Client: The target is a redoxin domain-containing protein from Sneathia: MKVEFLGNPVTLTGTKLKVDDDFPDFRLIDSNFNKVTLNKTHGKRIFLTIPSLVTDTCSTEISKFKNYLKDKGITCYIISLDLPFVFTKLYTNINENIHFLSDVKYKNYGKATGTYIKELGILTRSVIIVDENNKVIYTEYLHEVSDEPDYENALKFI

The starting binder is a nanobody, numbered sequentially along its chain: EVQLVESGGGVVQPGGSLRLSCAASGFTISGYDLYWYRQAAGIERELIASIDDDGVIDYVDSVKGRFTISRDNSENTMYLQMNSLRAEDTGLYYCTAVLYDEEDEDFRTYKYWGQGTLVTVSS

Predicted starting complex, target first:
């Protein structure tokens, strides 16, 4: 599967998810290097992948989801290949419903969700929403990795 | 043939104890993350305890301090010691083993489920 990074073709590795798929098992680490797996997540959830927390597009995306998810009680996981130290440096106490996870240790989430960019060694930008039964109810894989998600469309599913 | 077989369920009074076992055959549990789930009538199956391949343990709040998960890789068996049992602990208890294939360039997960053992807490 191909997407573009600053107009240049790059390759997504793994299996792209579609609506009604069972969300795959994964192994990620949190800011304390503790393992987080699918079965430790609950309810309707948003899984965001980003290329890196240190970019302006990612900062904008996080700010917009933070504001829209305020008072909704829906958990949002923000996933990148950044080291967990980046989470604590840049985003302390953002709110209780937003959690930062890293694929850097186990490198399985990108492959399981079709979000790993082979040429760059980072994750593409994506929005995936999962219901309480671990079924995929919304997907967006950005054609241009640097573009912002379709926030209006994603929010119809939360 | 790959199997997980739970045992040790039964009827017990409130405040009592049970020890569940989950024995694997056809594969070795070494390297697997191991989980206990329970399912009460009319409720979705819930994760209650985990012990990963590194031995890191986690519990849901409702069982912390009362339940103890352990694994014995040499006996190819996982255990759940359940103390101070309550009526709300009644249900089917399932074990699961999951292997994340970290060395495969094409990511794979191997997951096995047991068939469950019934625990009834009643006076």
């Amino acid at each position: 599967m191909k997407v573009e990074f600053l107009g240049n073709p790059v390759t997504l590795t793994g299996t792209k998810l579609k609506v009604d798929d069972d969300f795959p098992d994964f192994r990620l680490i949190d800011s304390n290097f503790n393992k987080v797996t699918l079965n430790k997540t609950h309810g309707k959830r948003i899984f965001l992948t980003i290329p890196s927390l240190v970019t302006d597009t990612c900062s904008t995306e996080i700010s917009k989801f933070k504001n829209y998810l305020k008072d909704k009680g829906i958990t949002c996981y923000i996933i990148s290949l950044d080291l967990p130290f980046v989470f604590t440096k840049l985003y302390t106490n953002i709110n209780e419903n937003i959690h930062f996870l890293s694929d850097v240790k186990y490198k399985n989430y990108g492959k399981a969700t079709g979000t790993y960019i082979k040429e760059l060694g980072i994750l593409t930008r994506s929005v995936i929403i999962v219901d309480e039964n671990n079924k995929v109810i919304y997907t967006e894989y950005l054609h241009e990795v640097s573009d912002e998600p379709d926030y209006e469309n994603a929010l119809k599913f939360i | 043939e790959v199997q997980l077989v739970e045992s040790g369920g039964g009827v017990v009074q409130p405040g009592g104890s049970l020890r569940l076992s989950c024995a694997a055959s056809g594969f070795t549990i070494s390297g697997y993350d191991l989980y206990w789930y329970r399912q009460a009538a009319g409720i979705e199956r819930e994760l209650i305890a985990s012990i990963d391949d590194d031995g890191v343990i986690d519990y849901v709040d409702s069982v912390k301090g009362r339940f103890t998960i352990s694994r014995d890789n040499s006996e190819n068996t996982m255990y759940l010691q359940m103390n101070s049992l309550r009526a709300e602990d009644t249900g089917l208890y399932y074990c699961t083993a999951v292997l994340y294939d970290e060395e495969d360039e094409d990511f794979r997960t191997y997951k096995y489920w047991g068939q469950g053992t019934l625990v009834t807490v009643s006076s």

Consultant: All structures and binding outcomes here are computer predictions, not measurements.

Client: Binder Glu102, in CDR3, forms a salt bridge with target Arg27 and rests against Tyr106. True or false: Glu102 to Tyr changes predicted binding very little.

Consultant: False; predicted binding deteriorates, so the starting design remains the running best. The variant has no reliable pose, but a neutral ring cannot keep the salt bridge, which may explain the loss.

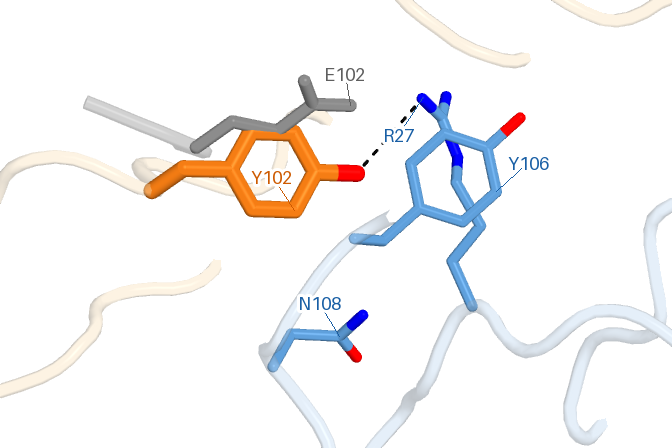
Glu102 to Tyr, with the old side chain gray, the new one orange, and target Arg27, Tyr106 and Asn108 blue. Here and below, any dashes link polar atoms that lie close in one sampled model; the text follows the consensus of the predictions, so the two can differ.

Client: Binder Tyr100 lies against target Asp25, Phe26 and Arg27. Would the Tyr100 to Leu variant outcompete the running best?

Consultant: No, it is expected to lose. Its placement is uncertain, but leucine probably cannot cover that stretch as a broad aromatic ring does.

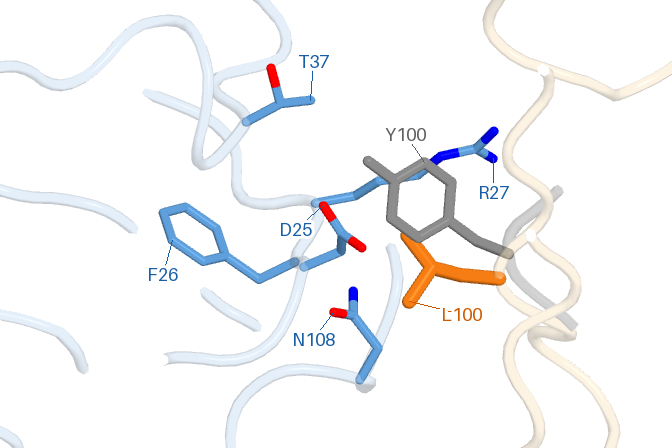
Tyr100 to Leu, with target Asp25, Phe26 and Arg27.

Client: Binder Asp33 in CDR1 and Asp53 in CDR2 both form salt bridges with target Lys35. Does the variant with Asp33 to Glu and Asp53 to Pro lose affinity?

Consultant: Yes, predicted affinity is lost, and no clear pose emerges. Glutamate lengthens one acid, while proline removes the other and constrains the backbone. Either could be responsible.

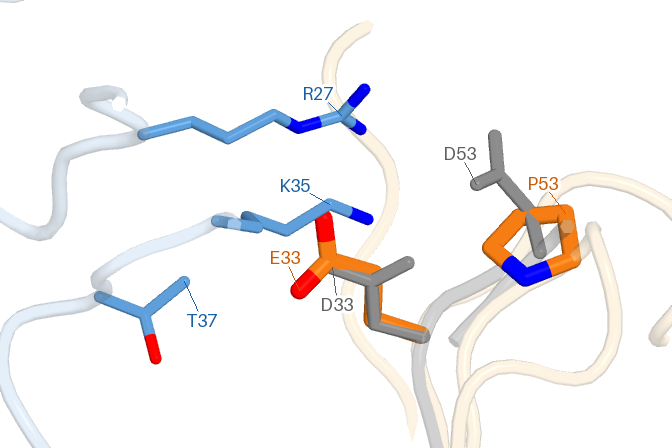
Asp33 to Glu and Asp53 to Pro, overlaid on the earlier pose, with target Arg27, Lys35 and Thr37.

Client: What verdict would you give Asp33 to Ser alone, at that same bridge to target Lys35?

Consultant: Unfavourable; computed binding goes down. The new contacts are uncertain, but serine lacks the charge, suggesting this acid matters even with others nearby.

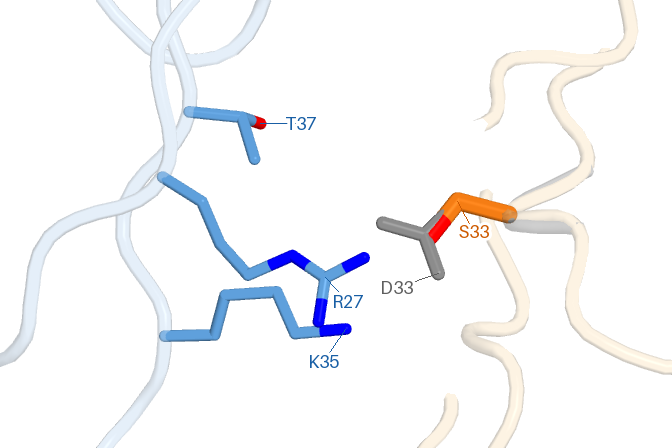
Asp33 to Ser, overlaid on the earlier pose, with target Arg27, Lys35 and Thr37.

Client: Binder Ser50 only grazes target Lys40. Is the Ser50 to Pro variant worse at binding than the running best?

Consultant: Yes, it is predicted to be worse, with no dependable pose. So faint a contact explains little; proline may instead distort the strand leading into the CDR2 loop.

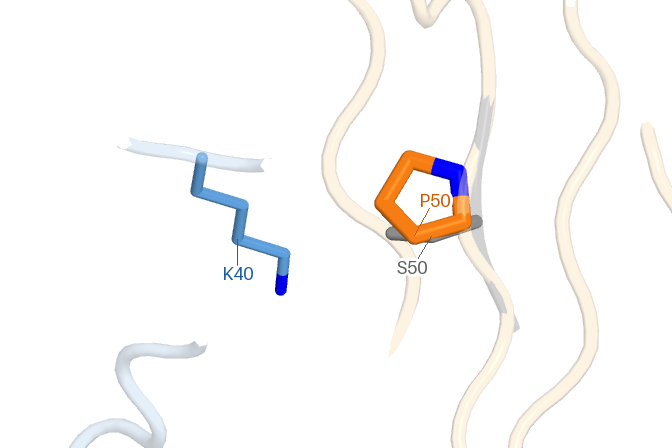
Ser50 to Pro, overlaid on the earlier pose, with target Lys40.

Client: Binder Asp52 sits against target Lys35 and pairs with its charge. True or false: compared with the running best, Asp52 to Arg changes binding very little.

Consultant: False; modelled binding deteriorates. The geometry is unresolved, but reversing the charge probably turns attraction to that lysine into repulsion.

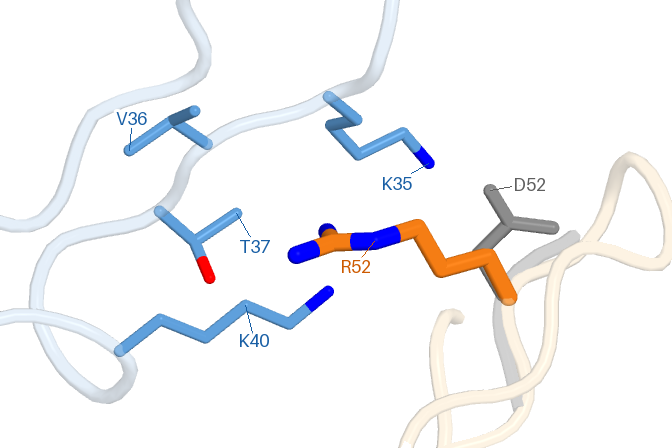
Asp52 to Arg, overlaid on the earlier pose, with target Lys35, Val36, Thr37 and Lys40.

Client: Binder Asp58 brushes target Lys40, and the binder's Lys111 forms a salt bridge with target Asp25. Would a variant with Asp58 to Asn and Lys111 to Asn outcompete the running best?

Consultant: No, the prediction is that it would lose, and it finds no settled pose. Each mutation removes a charge facing an opposite one, a plausible cost, though their effects cannot be separated.

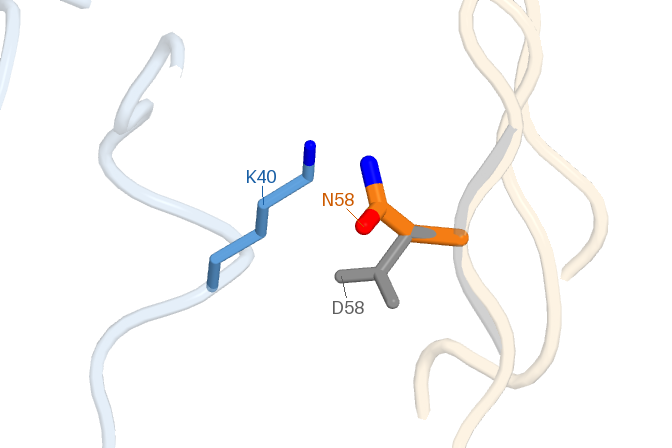
Asp58 to Asn, overlaid on the earlier pose, with target Lys40.

Client: Binder Tyr35 leans on target Asn39. Does the Tyr35 to Ser variant lose affinity?

Consultant: Yes, computed affinity falls. There is no trustworthy pose, but serine keeps a hydroxyl while giving up the ring, so it probably leaves a gap beside that asparagine.

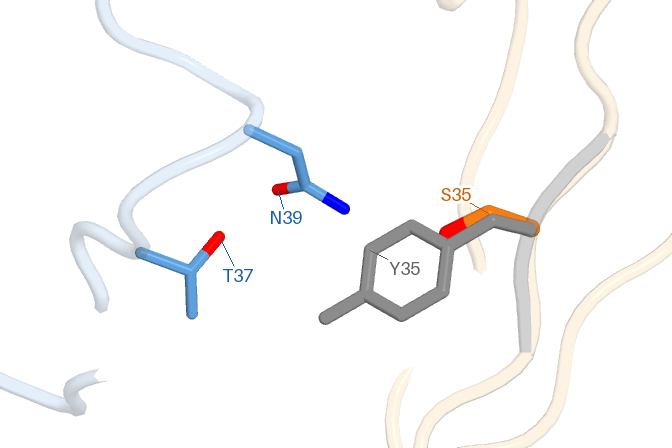
Tyr35 to Ser, overlaid on the earlier pose, with target Thr37 and Asn39.

Client: Binder Val98, in CDR3, makes no consistent contact with the target. What is your verdict on Val98 to Ile?

Consultant: Favourable; predicted binding goes up, and this becomes the running best. Ile98 just reaches target Asp25 and Asn39. Its extra carbon may fill a little space while preserving valine's branched, nonpolar character.

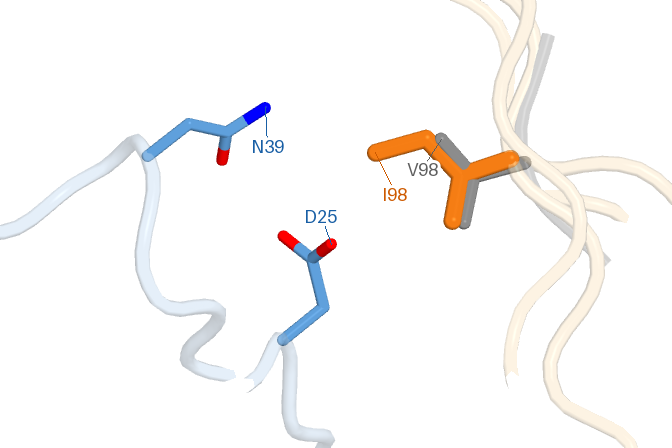
Val98 to Ile, with target Asp25 and Asn39.

Client: Binder Phe107 nestles against Asn108, Lys111 and Ala112 on a target helix. Is the Phe107 to Tyr variant worse at binding than the running best?

Consultant: No, it is predicted to be far better, and is carried forward. Tyr107 keeps those contacts and adds a hydrogen bond to the backbone of target Asp25. Binder Glu102 also gains packing and a hydrogen bond with target Asn108. The hydroxyl probably anchors a ring that already fits, steadying CDR3.

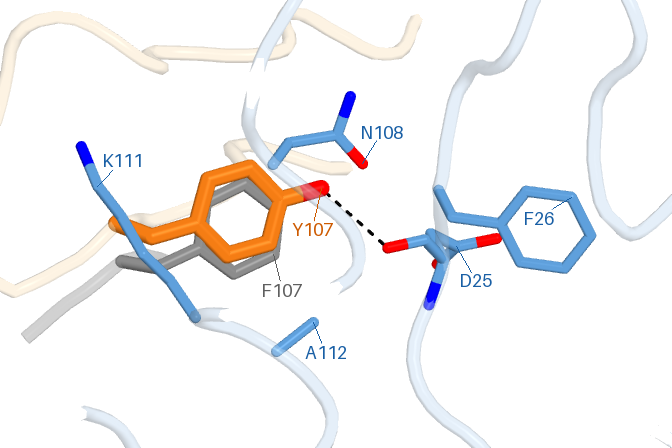
Phe107 to Tyr, with target Asp25, Asn108, Lys111 and Ala112.

Client: Binder Thr109 now only skims target Asp25. True or false: compared with the running best, Thr109 to Phe changes binding very little.

Consultant: False; predicted binding deteriorates sharply. Phe109 lies against target Pro24 and Asp25, so the added contacts do not explain the loss. Perhaps the bulk is awkward there, or CDR3 needs threonine for its shape.

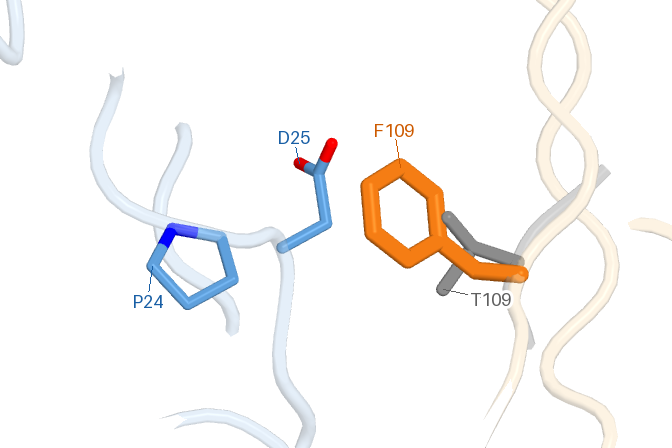
Thr109 to Phe, with target Pro24 and Asp25.

Client: In the running best, binder Asp58 forms a salt bridge with target Lys40, and binder Ile98 rests on target Asp25. Would a variant with Asp58 to Glu and Ile98 to Glu outcompete it?

Consultant: No, it is expected to lose heavily, and cannot be placed reliably. Glu98 may repel target Asp25, and the longer Glu58 may fit its bridge poorly. Neither can be blamed alone.

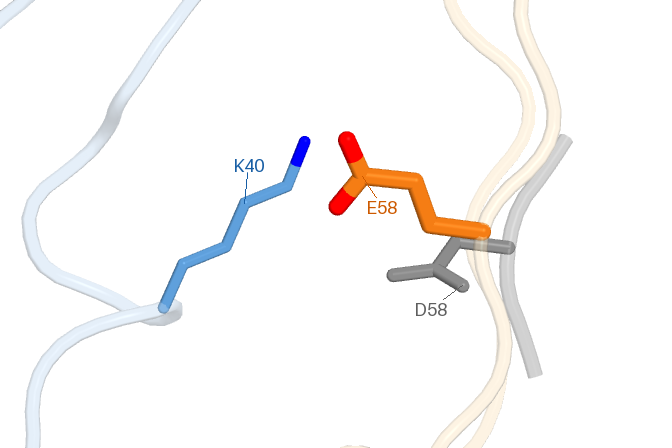
Asp58 to Glu, with target Lys40.

Client: Binder Glu102 pairs with target Arg27, lies against Tyr106 and Asn108, hydrogen-bonds to Asn108 and, through its backbone, to target Lys111. Binder Thr109 grazes target Asp25. Does the variant with Glu102 to Asp and Thr109 to Leu lose affinity?

Consultant: Yes, a great deal of predicted affinity is lost, with no clear pose. The shorter acid may reach its partners less well, and leucine, like phenylalanine, may be a poor substitute for threonine.

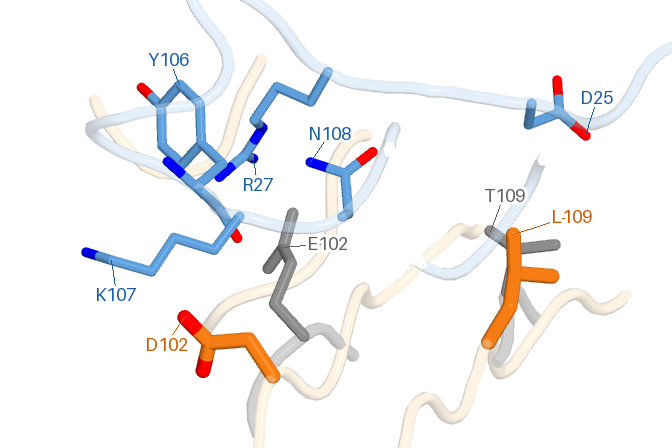
Glu102 to Asp and Thr109 to Leu, with target Asp25, Arg27, Tyr106 and Asn108.

Client: What verdict would you give Glu102 to Phe, within that same network around target Arg27 and Asn108?

Consultant: Unfavourable; modelled binding goes down. Phe102 still contacts target Arg27, Tyr106 and Asn108, but without the salt bridge or hydrogen bonds. Binder Asp33 switches from target Lys35 to Arg27, binder Asp54 pairs with Lys35, and binder Tyr100 hydrogen-bonds to the backbone of target Phe26. These adjustments apparently cannot replace glutamate's polar contacts.

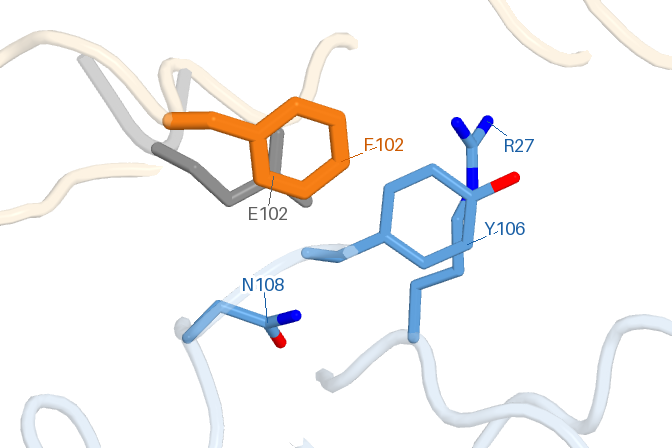
Glu102 to Phe, with target Arg27, Tyr106 and Asn108.

Client: Binder Ile98 sits against target Asp25. Is the Ile98 to Arg variant worse at binding than the running best?

Consultant: Yes, far worse in the prediction, and its pose is uncertain. Although arginine could in principle pair with aspartate, this spot probably suits a compact nonpolar side chain better than a long charged one.

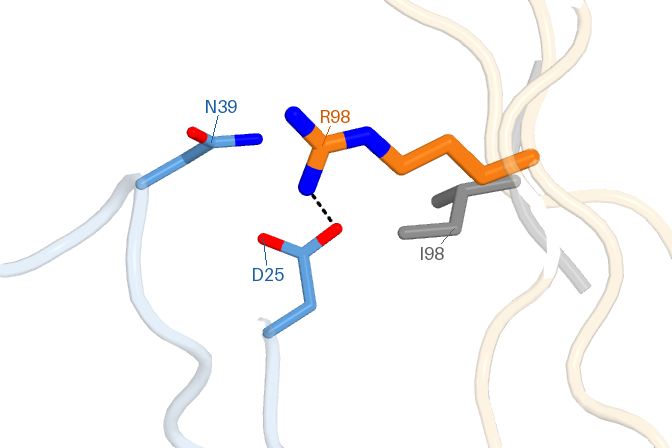
Ile98 to Arg, with target Asp25 and Asn39.

Client: Binder Asp54 has no lasting target contact, and binder Asp104 lightly touches target Lys111. True or false: Asp54 to Glu with Asp104 to Gly changes binding very little.

Consultant: False; predicted binding improves, and both mutations join the running best. Glu54 just reaches target Lys105, and the Gly104 backbone hydrogen-bonds to target Lys111. Longer reach, a more pliable loop or both may help.

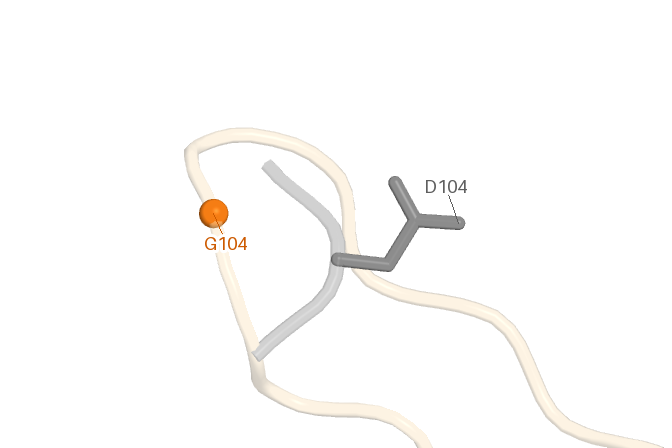
Asp104 to Gly, with no target residue near enough to be drawn.

Client: Binder Tyr107 links the backbone of target Asp25 with the helix at Asn108, Lys111 and Ala112. Would the Tyr107 to Glu variant outcompete the running best?

Consultant: No, it is expected to lose by a wide margin. Glu107 holds no stable contact, and binder Glu102 loses its packing with target Tyr106 and its hydrogen bond to Asn108. The ring seems to support neighbouring contacts as well as its own.

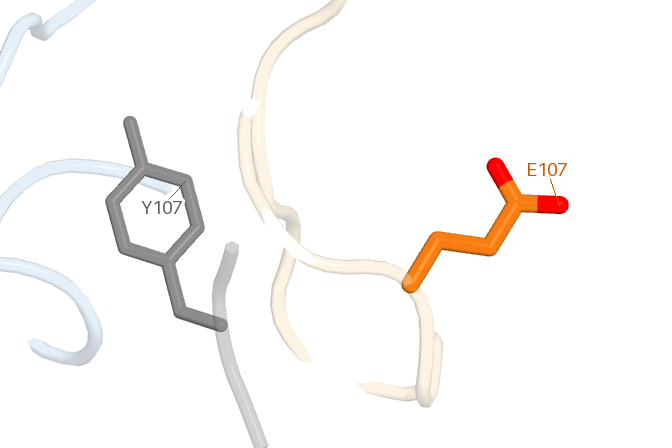
Tyr107 to Glu, with the old binder overlaid on the new pose and no target residue near enough to be drawn.

Client: Binder Glu102 engages target Arg27, Tyr106 and Asn108, and both it and binder Gly104 hydrogen-bond through their backbones to target Lys111. Does the variant with Glu102 to Asp and Gly104 to Ala lose affinity?

Consultant: Yes, computed affinity is lost. Asp102 keeps the same contacts, while Ala104 loses its hydrogen bond and merely brushes target Lys111. Alanine may restrict the loop, but the shorter acid could also contribute.

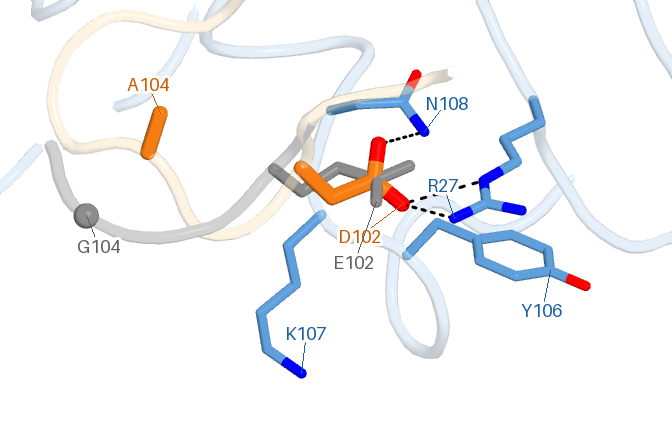
Glu102 to Asp and Gly104 to Ala, with target Arg27, Tyr106, Lys107 and Asn108.

Client: Which design comes out best overall?

Consultant: The one combining Asp54 to Glu, Val98 to Ile, Asp104 to Gly and Phe107 to Tyr. It is predicted to bind far better than the start, with a confidently modelled interface.

Its sequence is: EVQLVESGGGVVQPGGSLRLSCAASGFTISGYDLYWYRQAAGIERELIASIDDEGVIDYVDSVKGRFTISRDNSENTMYLQMNSLRAEDTGLYYCTAILYDEEGEDYRTYKYWGQGTLVTVSS

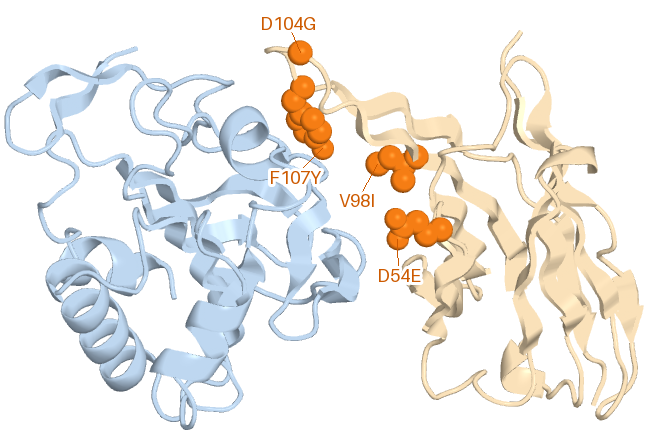
The whole final complex, with the target pale blue, the binder pale orange and side chains that differ from the start as orange spheres.

Client: What does this target want from a binder?

Consultant: The predictions favour acids facing its basic residues: binder Asp33, Asp52 and Asp53 around target Lys35, binder Asp58 at target Lys40, and binder Asp53 and Glu102 at target Arg27. The binder's Lys111 supplies the opposite charge for target Asp25.

They also favour aromatic rings, with binder Tyr35 against target Asn39 and binder Tyr100 across target Asp25 to Arg27. Binder Tyr107 gives the largest predicted gain, with its ring on the helix and a hydrogen bond to the target backbone. Binder position 98 prefers compact, nonpolar isoleucine, while Glu54 and Gly104 are supported as a pair.

In the binder, the predictions argue against removing or reversing paired charges, replacing the tyrosines with smaller side chains, and placing proline at 50, charge at 98, a ring at 102 or a bulky hydrophobic group at 109.